# Shaping an antibody Fv against ThiS

The target, sulfur carrier protein ThiS from a Myxococcales bacterium: MGEAPTDSANAVGVEVEIVVNGDATKLSGSSSVADLLVSLDMSDRRVAVAVNRNIVVRSSYRDVQLASGDRIEILEAVGGG

The starting antibody Fv: VH: QVQLVESGAEVKKPGSSVKVSCKASGGLFEYDIFSWVRQAPGRGLEWMGRFIPVFDEANYAQNFPGRVTITADKSTSTVYMELRSLTSDDTAVYYCARGGFDLTIDVWGQGTMVTVSS VL: AIRMTQSPSTLSASVGDRVTITCRASQTIRNYLAWYQQKPGKAPKLLIYDANRLQSGVPSRFSGSGSGTEFTLTISSLQPDDFATYYCQQYFNNQGPTFGQGTRLEIK

The predicted pose of the binder on its target:
């Protein structure tokens, strides 16, 4: 059985250029939806996320990788919580 | 394919309220966003608000402060819009509409005519 | 809220004409712009989204262009079935969509 690859792309300095709710956003290195939410200080907020019009459920945040040109829509719940 | 079927036409007196229903079928209700858009006779389209089933929340346009309530019943895949304190200026066709998180609207109900007259 | 202004308010044209309708946003909306067609007594129908992408089932004579604050809808060869009112709609950011006031296309 092969081992899962280890990825150290964060040391490379590659930028991912995306659009989040209409605003241009840059992320360094290999970035998941989870990483994006960390960078926006939204990891513990109640949100819904779509990447290129496809819903990304919370259990998939770490698995969905972002690429330059991706369009991200983040809706945040307003109610008490 | 997604379909939206609205309740029937209403005739109301000034000062009363109206509640229009919109039954959705053929889609994944929880992952859609439902809007209400109205159109006065001979006039343009006016977005009133939306319901977001995954949050069980509604957001409202600023030009209807405190007069609109949008709710849903997920068990019947039905969205409701209630407009209170009606005046003759509220005479319009009321559309329910559906879109994904991108907020485009790709499915429209048939429209519900609400006439407000004394 | 982002204001959407269409021009002209009314346009008269003949079958076969190339017509263009313009929509201006009060601030940049990038490409978050949709066009709708509405015939009398009917609900609106989505024609174009993301400024220039044609919705499935819409005839190829319809096209959209623009980005930022200026957008156009073009009908390359007007058909009798194209008599309708056309609306642009922005869906930029979370403040909710707004519509232009509409352009009524009359076929001579």
């Amino acid at each position: 059985m092969g081992e899962a690859p280890t990825d150290s792309a964060n040391a490379v300095g590659v930028e991912v250029e995306i659009v989040v709710n209409g605003d241009a956003t840059k992320l360094s290195g290999s970035s998941s939806v989870a990483d994006l939410l960390v960078s926006l200080d939204m990891s513990d907020r109640r949100v819904a996320v779509a990447v290129n019009r496809n819903i990304v459920v919370r259990s998939s945040y770490r698995d969905v990788q972002l690429a330059s040109g991706d369009r991200i829509e983040i809706l945040e719940a307003v109610g008490g919580g | 394919q997604v379909q939206l079927v609205e309740s029937g036409a209403e005739v109301k007196k000034p000062g009363s309220s109206v509640k229009v229903s919109c039954k959705a079928s053929g889609g994944l209700f929880e992952y859609d966003i439902f809007s209400w858009v109205r159109q006065a006779p001979g006039r343009g389209l006016e977005w009133m608000g939306r319901f977001i089933p995954v949050f069980d929340e509604a957001n409202y346009a600023q030009n209807f402060p405190g007069r609109v309530t949008i709710t849903a019943d997920k068990s019947t895949s039905t969205v409701y819009m209630e407009l209170r304190s009606l005046t003759s200026d509220d005479t319009a066709v009321y559309y329910c509409a559906r879109g994904g998180f991108d907020l485009t609207i790709d499915v429209w109900g048939q429209g519900t005519m609400v006439t407000v007259s004394s | 809220a982002i204001r959407m202004t269409q021009s002209p308010s009314t346009l008269s044209a003949s079958v076969g004409d190339r017509v263009t309708i313009t929509c201006r946003a009060s601030q940049t909306i990038r490409n978050y712009l949709a066009w709708y067609q509405q015939k009398p007594g009917k609900a609106p129908k989505l024609l174009i989204y993301d400024a220039n992408r044609l919705q499935s089932g819409v005839p190829s004579r319809f096209s959209g262009s623009g980005s930022g604050t200026e957008f156009t809808l073009t009908i390359s060869s007007l058909q009798p079935d194209d008599f309708a009112t056309y609306y642009c709609q922005q869906y930029f950011n979370n403040q909710g969509p707004t519509f232009g006031q509409g352009t009524r296309l009359e076929i001579k």

The site spanned the strand residues Val47 to Ala50 and Ile72 to Glu76, along with Asn21 to Asp23, Arg46, Arg53, Ile55, Val57, Arg71 and Ala77 to Gly79. Residue numbers without a chain label belong to the target, and antibody numbering runs sequentially along each chain.

All structures and binding effects here are model predictions, and experiments might show otherwise. Each mutant was built on and compared with the incumbent, the best design so far.

## The hydrophobic patch and its rim

Introducing heavy-chain tyrosine 31 to leucine, asparagine 59 to serine and phenylalanine 101 to leucine, with light-chain asparagine 94 to leucine, lowered predicted binding. In the starting design, heavy-chain Phe101 lay against Ala48, Val49, Ala50, Ile55 and Leu75, and heavy-chain Tyr31 against Ile55. Shrinking these rings may have cost hydrophobic packing, but the mutant could not be placed reliably enough to tell.

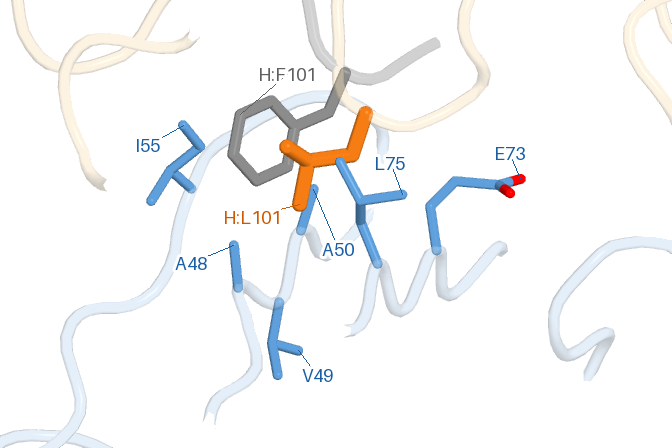
Heavy-chain phenylalanine 101 to leucine near Ala48, Ile55 and Leu75, with the old side chain gray, the new one orange and target residues blue. In every panel, a dashed line is a polar contact in that particular model; the discussion ignores those that don't recur across predictions.

The takeaway for light-chain arginine 30 to tyrosine and asparagine 93 to proline was that predicted binding improved. The tyrosine only grazed Gly22, where the arginine had packed, while the proline gave a previously idle position contact with Asn21 and Gly22. Proline may also have stiffened its loop, though neither substitution was tested alone. Both were carried forward.

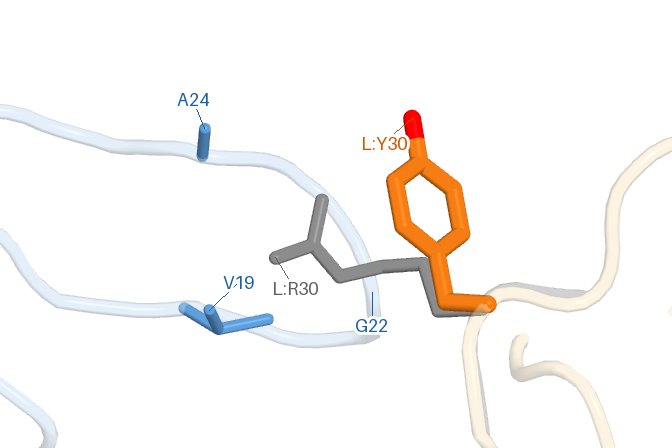
Light-chain arginine 30 to tyrosine beside Val19, Gly22 and Ala24.

Engineered into the incumbent, heavy-chain aspartate 102 to phenylalanine greatly tightened predicted binding. The aspartate had formed a salt bridge with Arg53 but sat close to the negative Glu73. The phenylalanine packed against Ala48 to Ala50 and Glu73 to Leu75. Removing a repulsive charge beside a hydrophobic patch apparently outweighed the lost bridge, and this mutant became the incumbent.

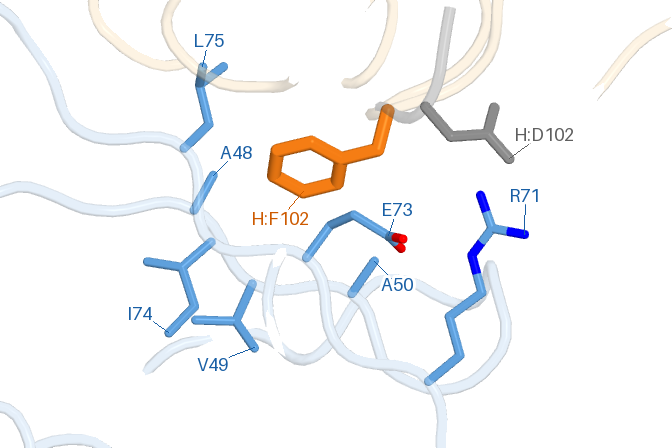
Heavy-chain aspartate 102 to phenylalanine among Ala48 to Ala50 and Glu73 to Leu75.

Due to light-chain tyrosine 30 to threonine and proline 93 back to asparagine, the modelled interaction was severely undermined. The shorter threonine touched Gly22 but missed Asp23, which the tyrosine had come to reach, and the asparagine gave up the proline's contact with Asn21. Light-chain Asp50 also lost a salt bridge with Arg53. The pair seemed to anchor this rim, and the incumbent stayed.

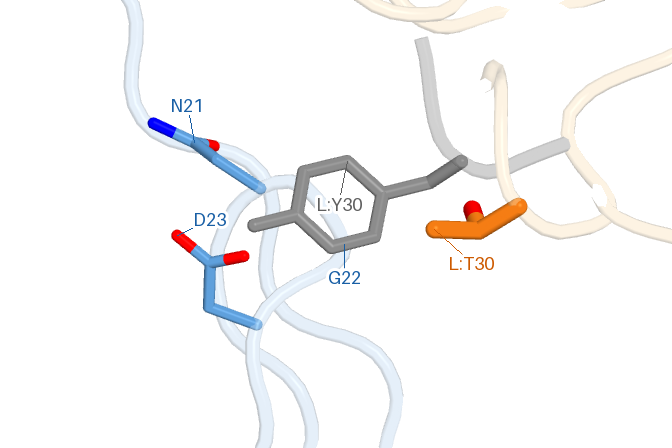
Light-chain tyrosine 30 to threonine next to Asn21, Gly22 and Asp23.

## Heavy-chain CDR3 and the surface around Glu73

Introducing heavy-chain phenylalanine 102 to leucine left predicted binding about the same. The leucine made no lasting contact, but neighboring heavy-chain Phe101 took over Val49, Ala50 and Leu75. The incumbent was kept, although its ring at this position appeared dispensable.

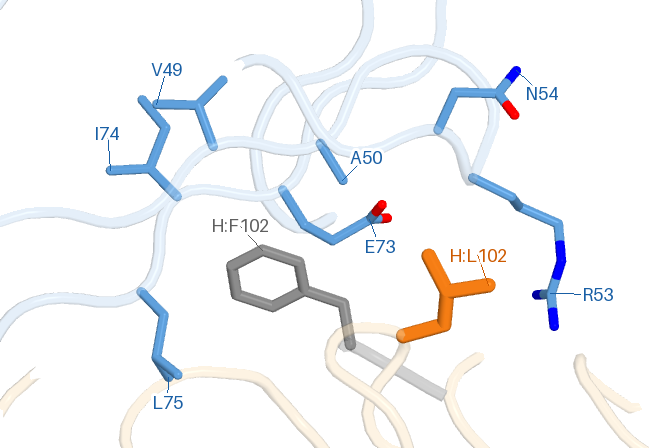
Heavy-chain phenylalanine 102 to leucine near Val49, Ala50, Glu73 and Leu75.

For heavy-chain phenylalanine 102 to valine, the takeaway was that predicted binding held roughly steady, leaving the incumbent in place. Valine touched Arg53 and Glu73, and heavy-chain Phe101 again covered the vacated patch. With three different nonpolar residues performing alike, the earlier gain probably owed more to removing aspartate than to adding a ring.

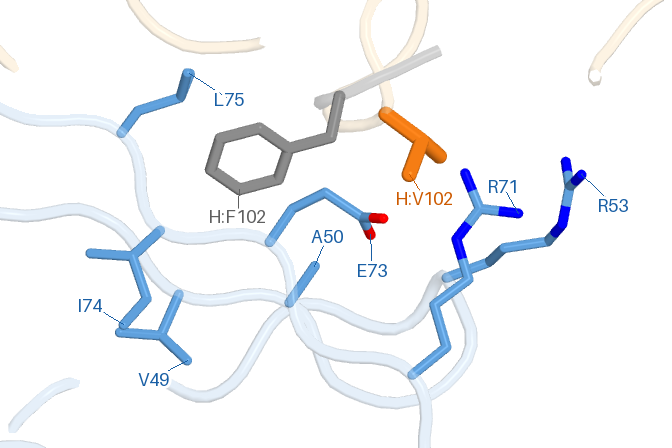
Heavy-chain phenylalanine 102 to valine near Arg53, Glu73 and Leu75.

Engineered together, heavy-chain glutamate 57 to threonine and phenylalanine 102 to isoleucine, plus light-chain tyrosine 30 to valine and tyrosine 32 to arginine, sharply loosened predicted binding. The binder shifted, leaving the isoleucine against Asn21 and Glu73 and the valine out of contact. The threonine lost the glutamate's hydrogen bonds to the Val78 and Gly79 backbone. The arginine bonded to the Asn21 backbone, replacing tyrosine's bonds to Gly22 and Glu73. Losing anchors at both ends of the site plausibly unseated this mutant, which was dropped.

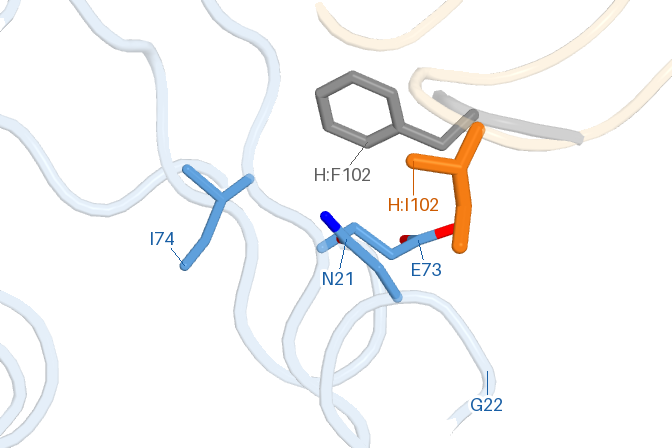
Heavy-chain phenylalanine 102 to isoleucine near Asn21 and Glu73, with the old binder superimposed on the new pose.

Due to heavy-chain tyrosine 31 to phenylalanine and light-chain proline 93 to arginine, the predicted interaction was much weakened. The phenylalanine retained Ile55 and added Val57. The arginine lost the proline's hold on Asn21, and adjacent light-chain Asn94 lost a hydrogen bond to the Ile74 backbone. A disturbed light-chain loop was the likelier cause, though unproven. Neither substitution was kept.

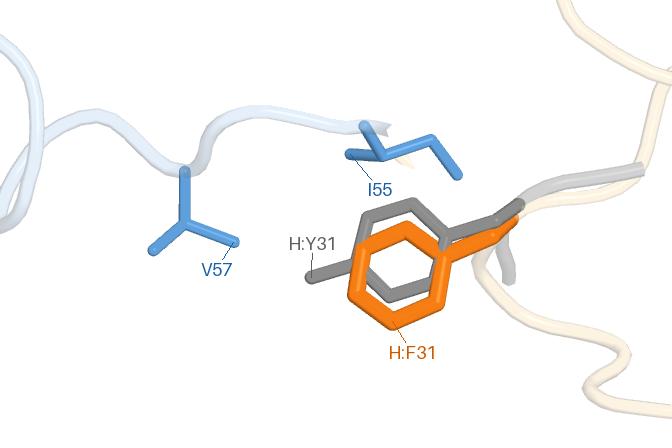
Heavy-chain tyrosine 31 to phenylalanine beside Ile55 and Val57.

Introducing heavy-chain phenylalanine 55 to leucine, phenylalanine 101 to glutamine and phenylalanine 102 to methionine, with light-chain tyrosine 32 to lysine, lowered predicted binding steeply. The leucine no longer reached Leu75 or Glu76, and the polar glutamine let go of Ala48 and Ile55. The methionine covered the patch broadly, and the lysine traded hydrogen bonds for a salt bridge with Glu73. These contacts apparently could not make up for the missing rings, and the incumbent remained.

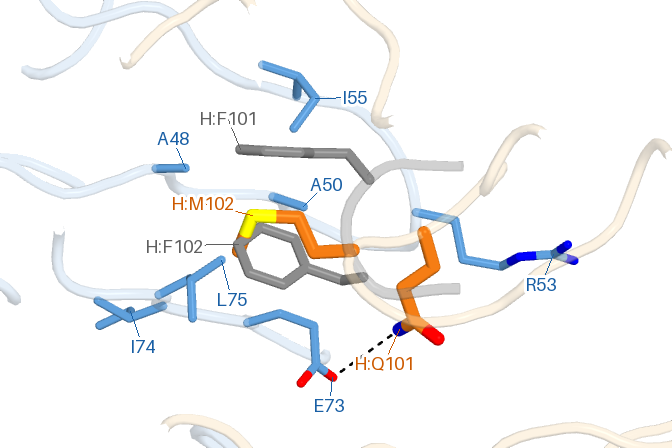
Heavy-chain phenylalanine 102 to methionine and phenylalanine 101 to glutamine around Ala48, Ile55 and Leu75.

## The flanks near Asn21, Arg46 and Arg71

The takeaway for light-chain tyrosine 30 to phenylalanine and asparagine 94 to lysine was that predicted binding deteriorated. The phenylalanine preserved packing on Gly22 and Asp23. The asparagine had touched Leu75 and hydrogen-bonded to the backbone of Ile74 and Glu76, whereas the lysine merely brushed Asn21. A short amide probably suited that strand better, and the mutant was set aside.

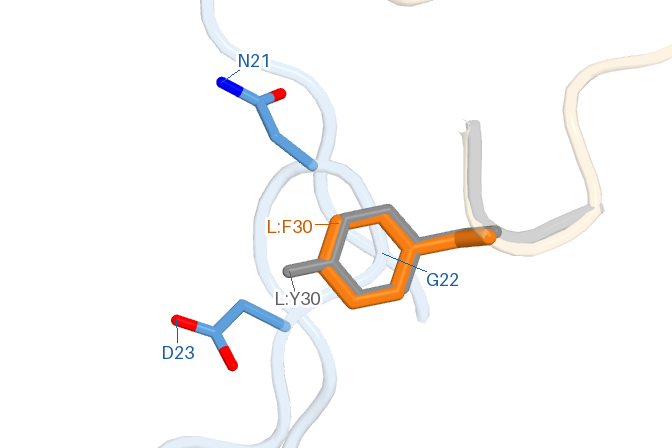
Light-chain tyrosine 30 to phenylalanine alongside Asn21, Gly22 and Asp23.

Engineered into the incumbent, heavy-chain phenylalanine 55 to glutamate and light-chain tyrosine 30 to glutamine greatly loosened predicted binding and were discarded. The glutamate kept the backbone hydrogen bond with Arg46 but lost the ring's packing on Leu75 to Ala77, and nearby heavy-chain Glu57 released Val78 and Gly79. The glutamine lost Asp23. A charged side chain seemed ill suited to the ring's largely nonpolar surroundings.

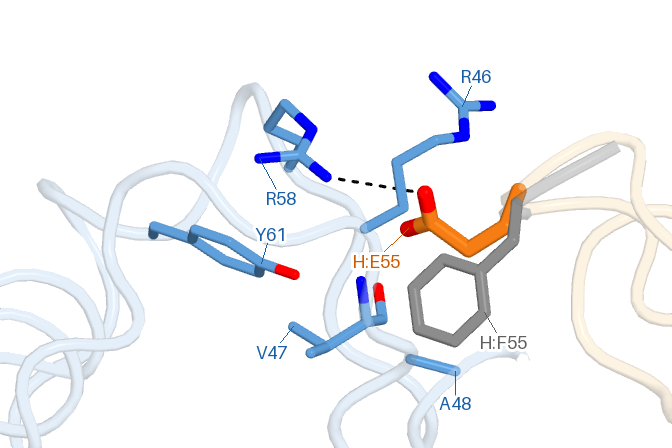
Heavy-chain phenylalanine 55 to glutamate near Arg46, Val47 and Ala48, with the old binder superimposed on the new pose.

Due to heavy-chain glycine 100 to phenylalanine, with light-chain asparagine 31 to aspartate, phenylalanine 92 to leucine and glycine 96 to proline, the predicted interaction was reinforced. The aspartate turned a glancing contact with Arg71 into a salt bridge, the most visible gain. The leucine, like its predecessor, only skimmed Asn21. Neither glycine replacement made steady target contact, although both could have restricted loop motion. Credit could not be divided, and all four entered the incumbent.

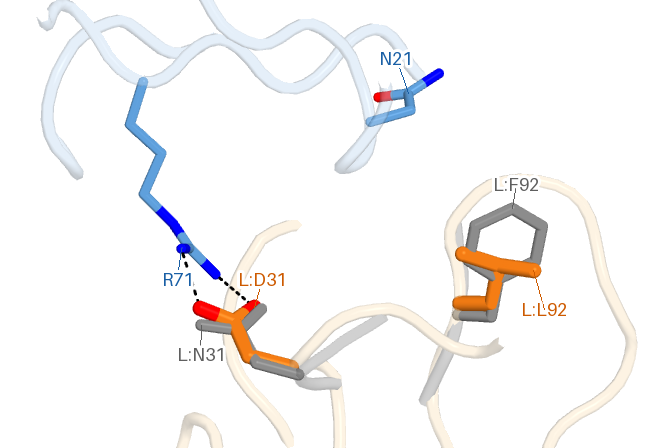
Light-chain asparagine 31 to aspartate and phenylalanine 92 to leucine near Arg71 and Asn21.

## Aromatic contacts around the site

Introducing heavy-chain tyrosine 31 to leucine on its own left predicted binding essentially intact. The tyrosine by then touched Ala48, Ile55 and Val57, while leucine touched only Ile55, so the extra contacts seemed to contribute little. The incumbent kept its tyrosine.

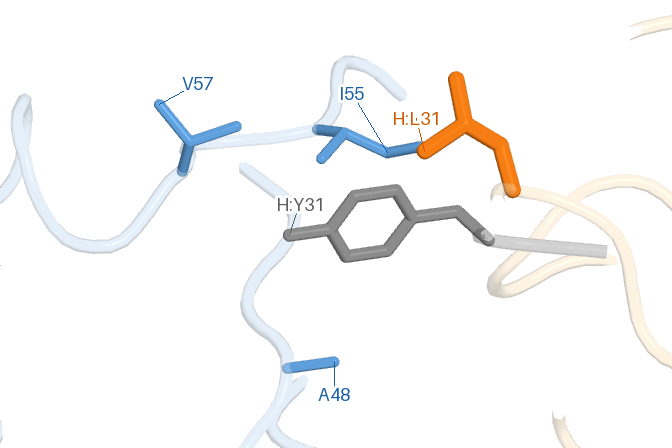
Heavy-chain tyrosine 31 to leucine beside Ala48, Ile55 and Val57.

For heavy-chain phenylalanine 55 to valine, with light-chain aspartate 31 to tyrosine, tyrosine 49 to aspartate and asparagine 94 to leucine, the takeaway was a decline in predicted binding. The small valine packed only on Val47 and Ala77. The new tyrosine touched Gly22 and Arg71 without a salt bridge, and the new aspartate lost a faint contact with Arg53. The leucine touched Leu75 and Glu76 but lacked asparagine's hydrogen bonds. Packing apparently could not replace these polar links, and the incumbent stood.

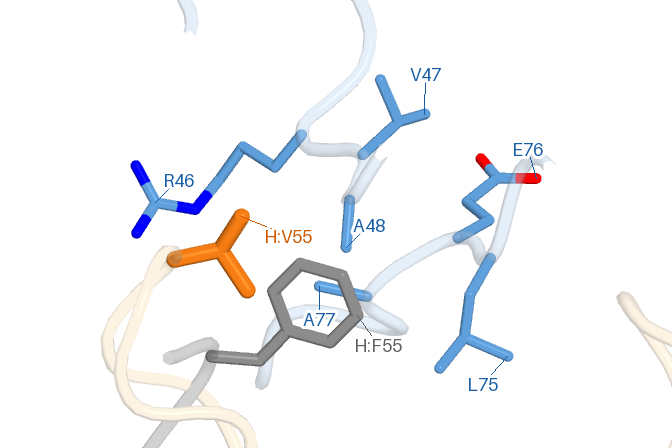
Heavy-chain phenylalanine 55 to valine between Arg46 to Ala48 and Leu75 to Ala77.

Engineered as a pair, heavy-chain tyrosine 31 to phenylalanine and light-chain tyrosine 32 to asparagine loosened predicted binding substantially and were not retained. The phenylalanine touched only Ile55, much as the tolerated leucine had, which pointed suspicion at the light chain. There, tyrosine had packed on Asn21, Arg71 and Glu73 and hydrogen-bonded to Glu73 and the Gly22 backbone. The shorter asparagine managed only a bond to the Asn21 backbone.

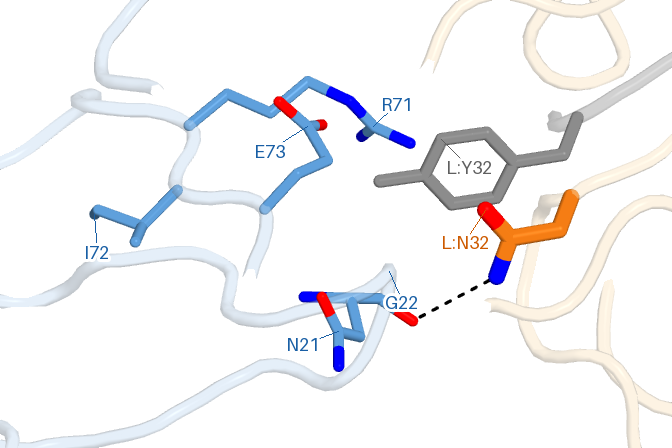
Light-chain tyrosine 32 to asparagine among Asn21, Gly22, Arg71 and Glu73.

Due to heavy-chain phenylalanine 55 to lysine, with light-chain tyrosine 30 to glutamine, leucine 92 to histidine and asparagine 94 to leucine, the modelled interaction was badly undermined. The lysine lost packing on Leu75 to Ala77, and heavy-chain Glu57 came away from Val78. The new leucine forfeited asparagine's strand hydrogen bonds, and the histidine still scarcely met Asn21. The glutamine's new bond to Asp23 apparently did not compensate, so the incumbent stayed.

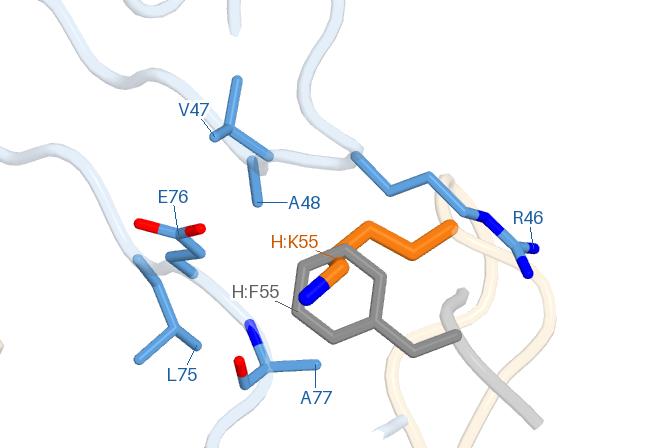
Heavy-chain phenylalanine 55 to lysine near Arg46, Ala48, Leu75 and Ala77.

## The assembled interface

The best design overall was the last incumbent: VH: QVQLVESGAEVKKPGSSVKVSCKASGGLFEYDIFSWVRQAPGRGLEWMGRFIPVFDEANYAQNFPGRVTITADKSTSTVYMELRSLTSDDTAVYYCARGFFFLTIDVWGQGTMVTVSS VL: AIRMTQSPSTLSASVGDRVTITCRASQTIYDYLAWYQQKPGKAPKLLIYDANRLQSGVPSRFSGSGSGTEFTLTISSLQPDDFATYYCQQYLPNQPPTFGQGTRLEIK

It carried heavy-chain Phe100 and Phe102 and light-chain Tyr30, Asp31, Leu92, Pro93 and Pro96. It was predicted to bind far better than the starting design, with a confidently modelled interface.

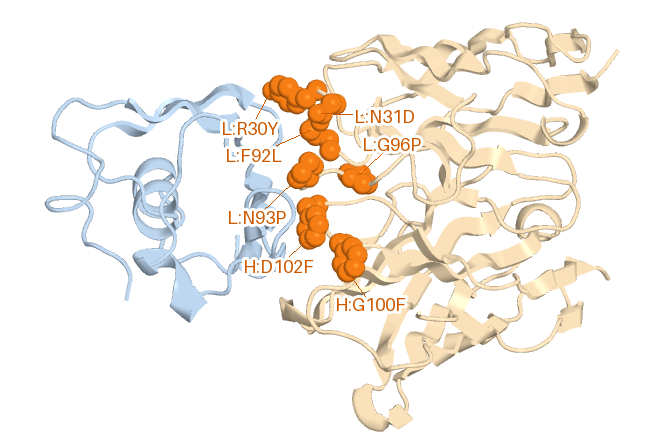
The final complex, with the target pale blue, the binder pale orange and side chains that differ from the start as orange spheres.

## What ThiS wants from a binder

The predictions favored nonpolar cover over Val47 to Ala50, Ile55 and Leu75, supplied mainly by heavy-chain Phe55 and Phe101. Phenylalanine, leucine and valine all served at heavy-chain position 102, and tyrosine or leucine at heavy-chain position 31.

Around that patch, they favored well-placed polar groups: heavy-chain Glu57 and light-chain Asn94 against the target's backbone, light-chain Tyr32 bridging Gly22 and Glu73, and light-chain Asp31 and Asp50 facing Arg71, with the latter also reaching Arg53. Light-chain Tyr30 and Pro93 covered the rim from Asn21 to Asp23.

The clearest thing to avoid was aspartate at heavy-chain position 102, beside Glu73. The predictions also disfavored smaller or charged residues at heavy-chain position 55 and replacements of light-chain Tyr32, Pro93 or Asn94, although those were only tested alongside other substitutions.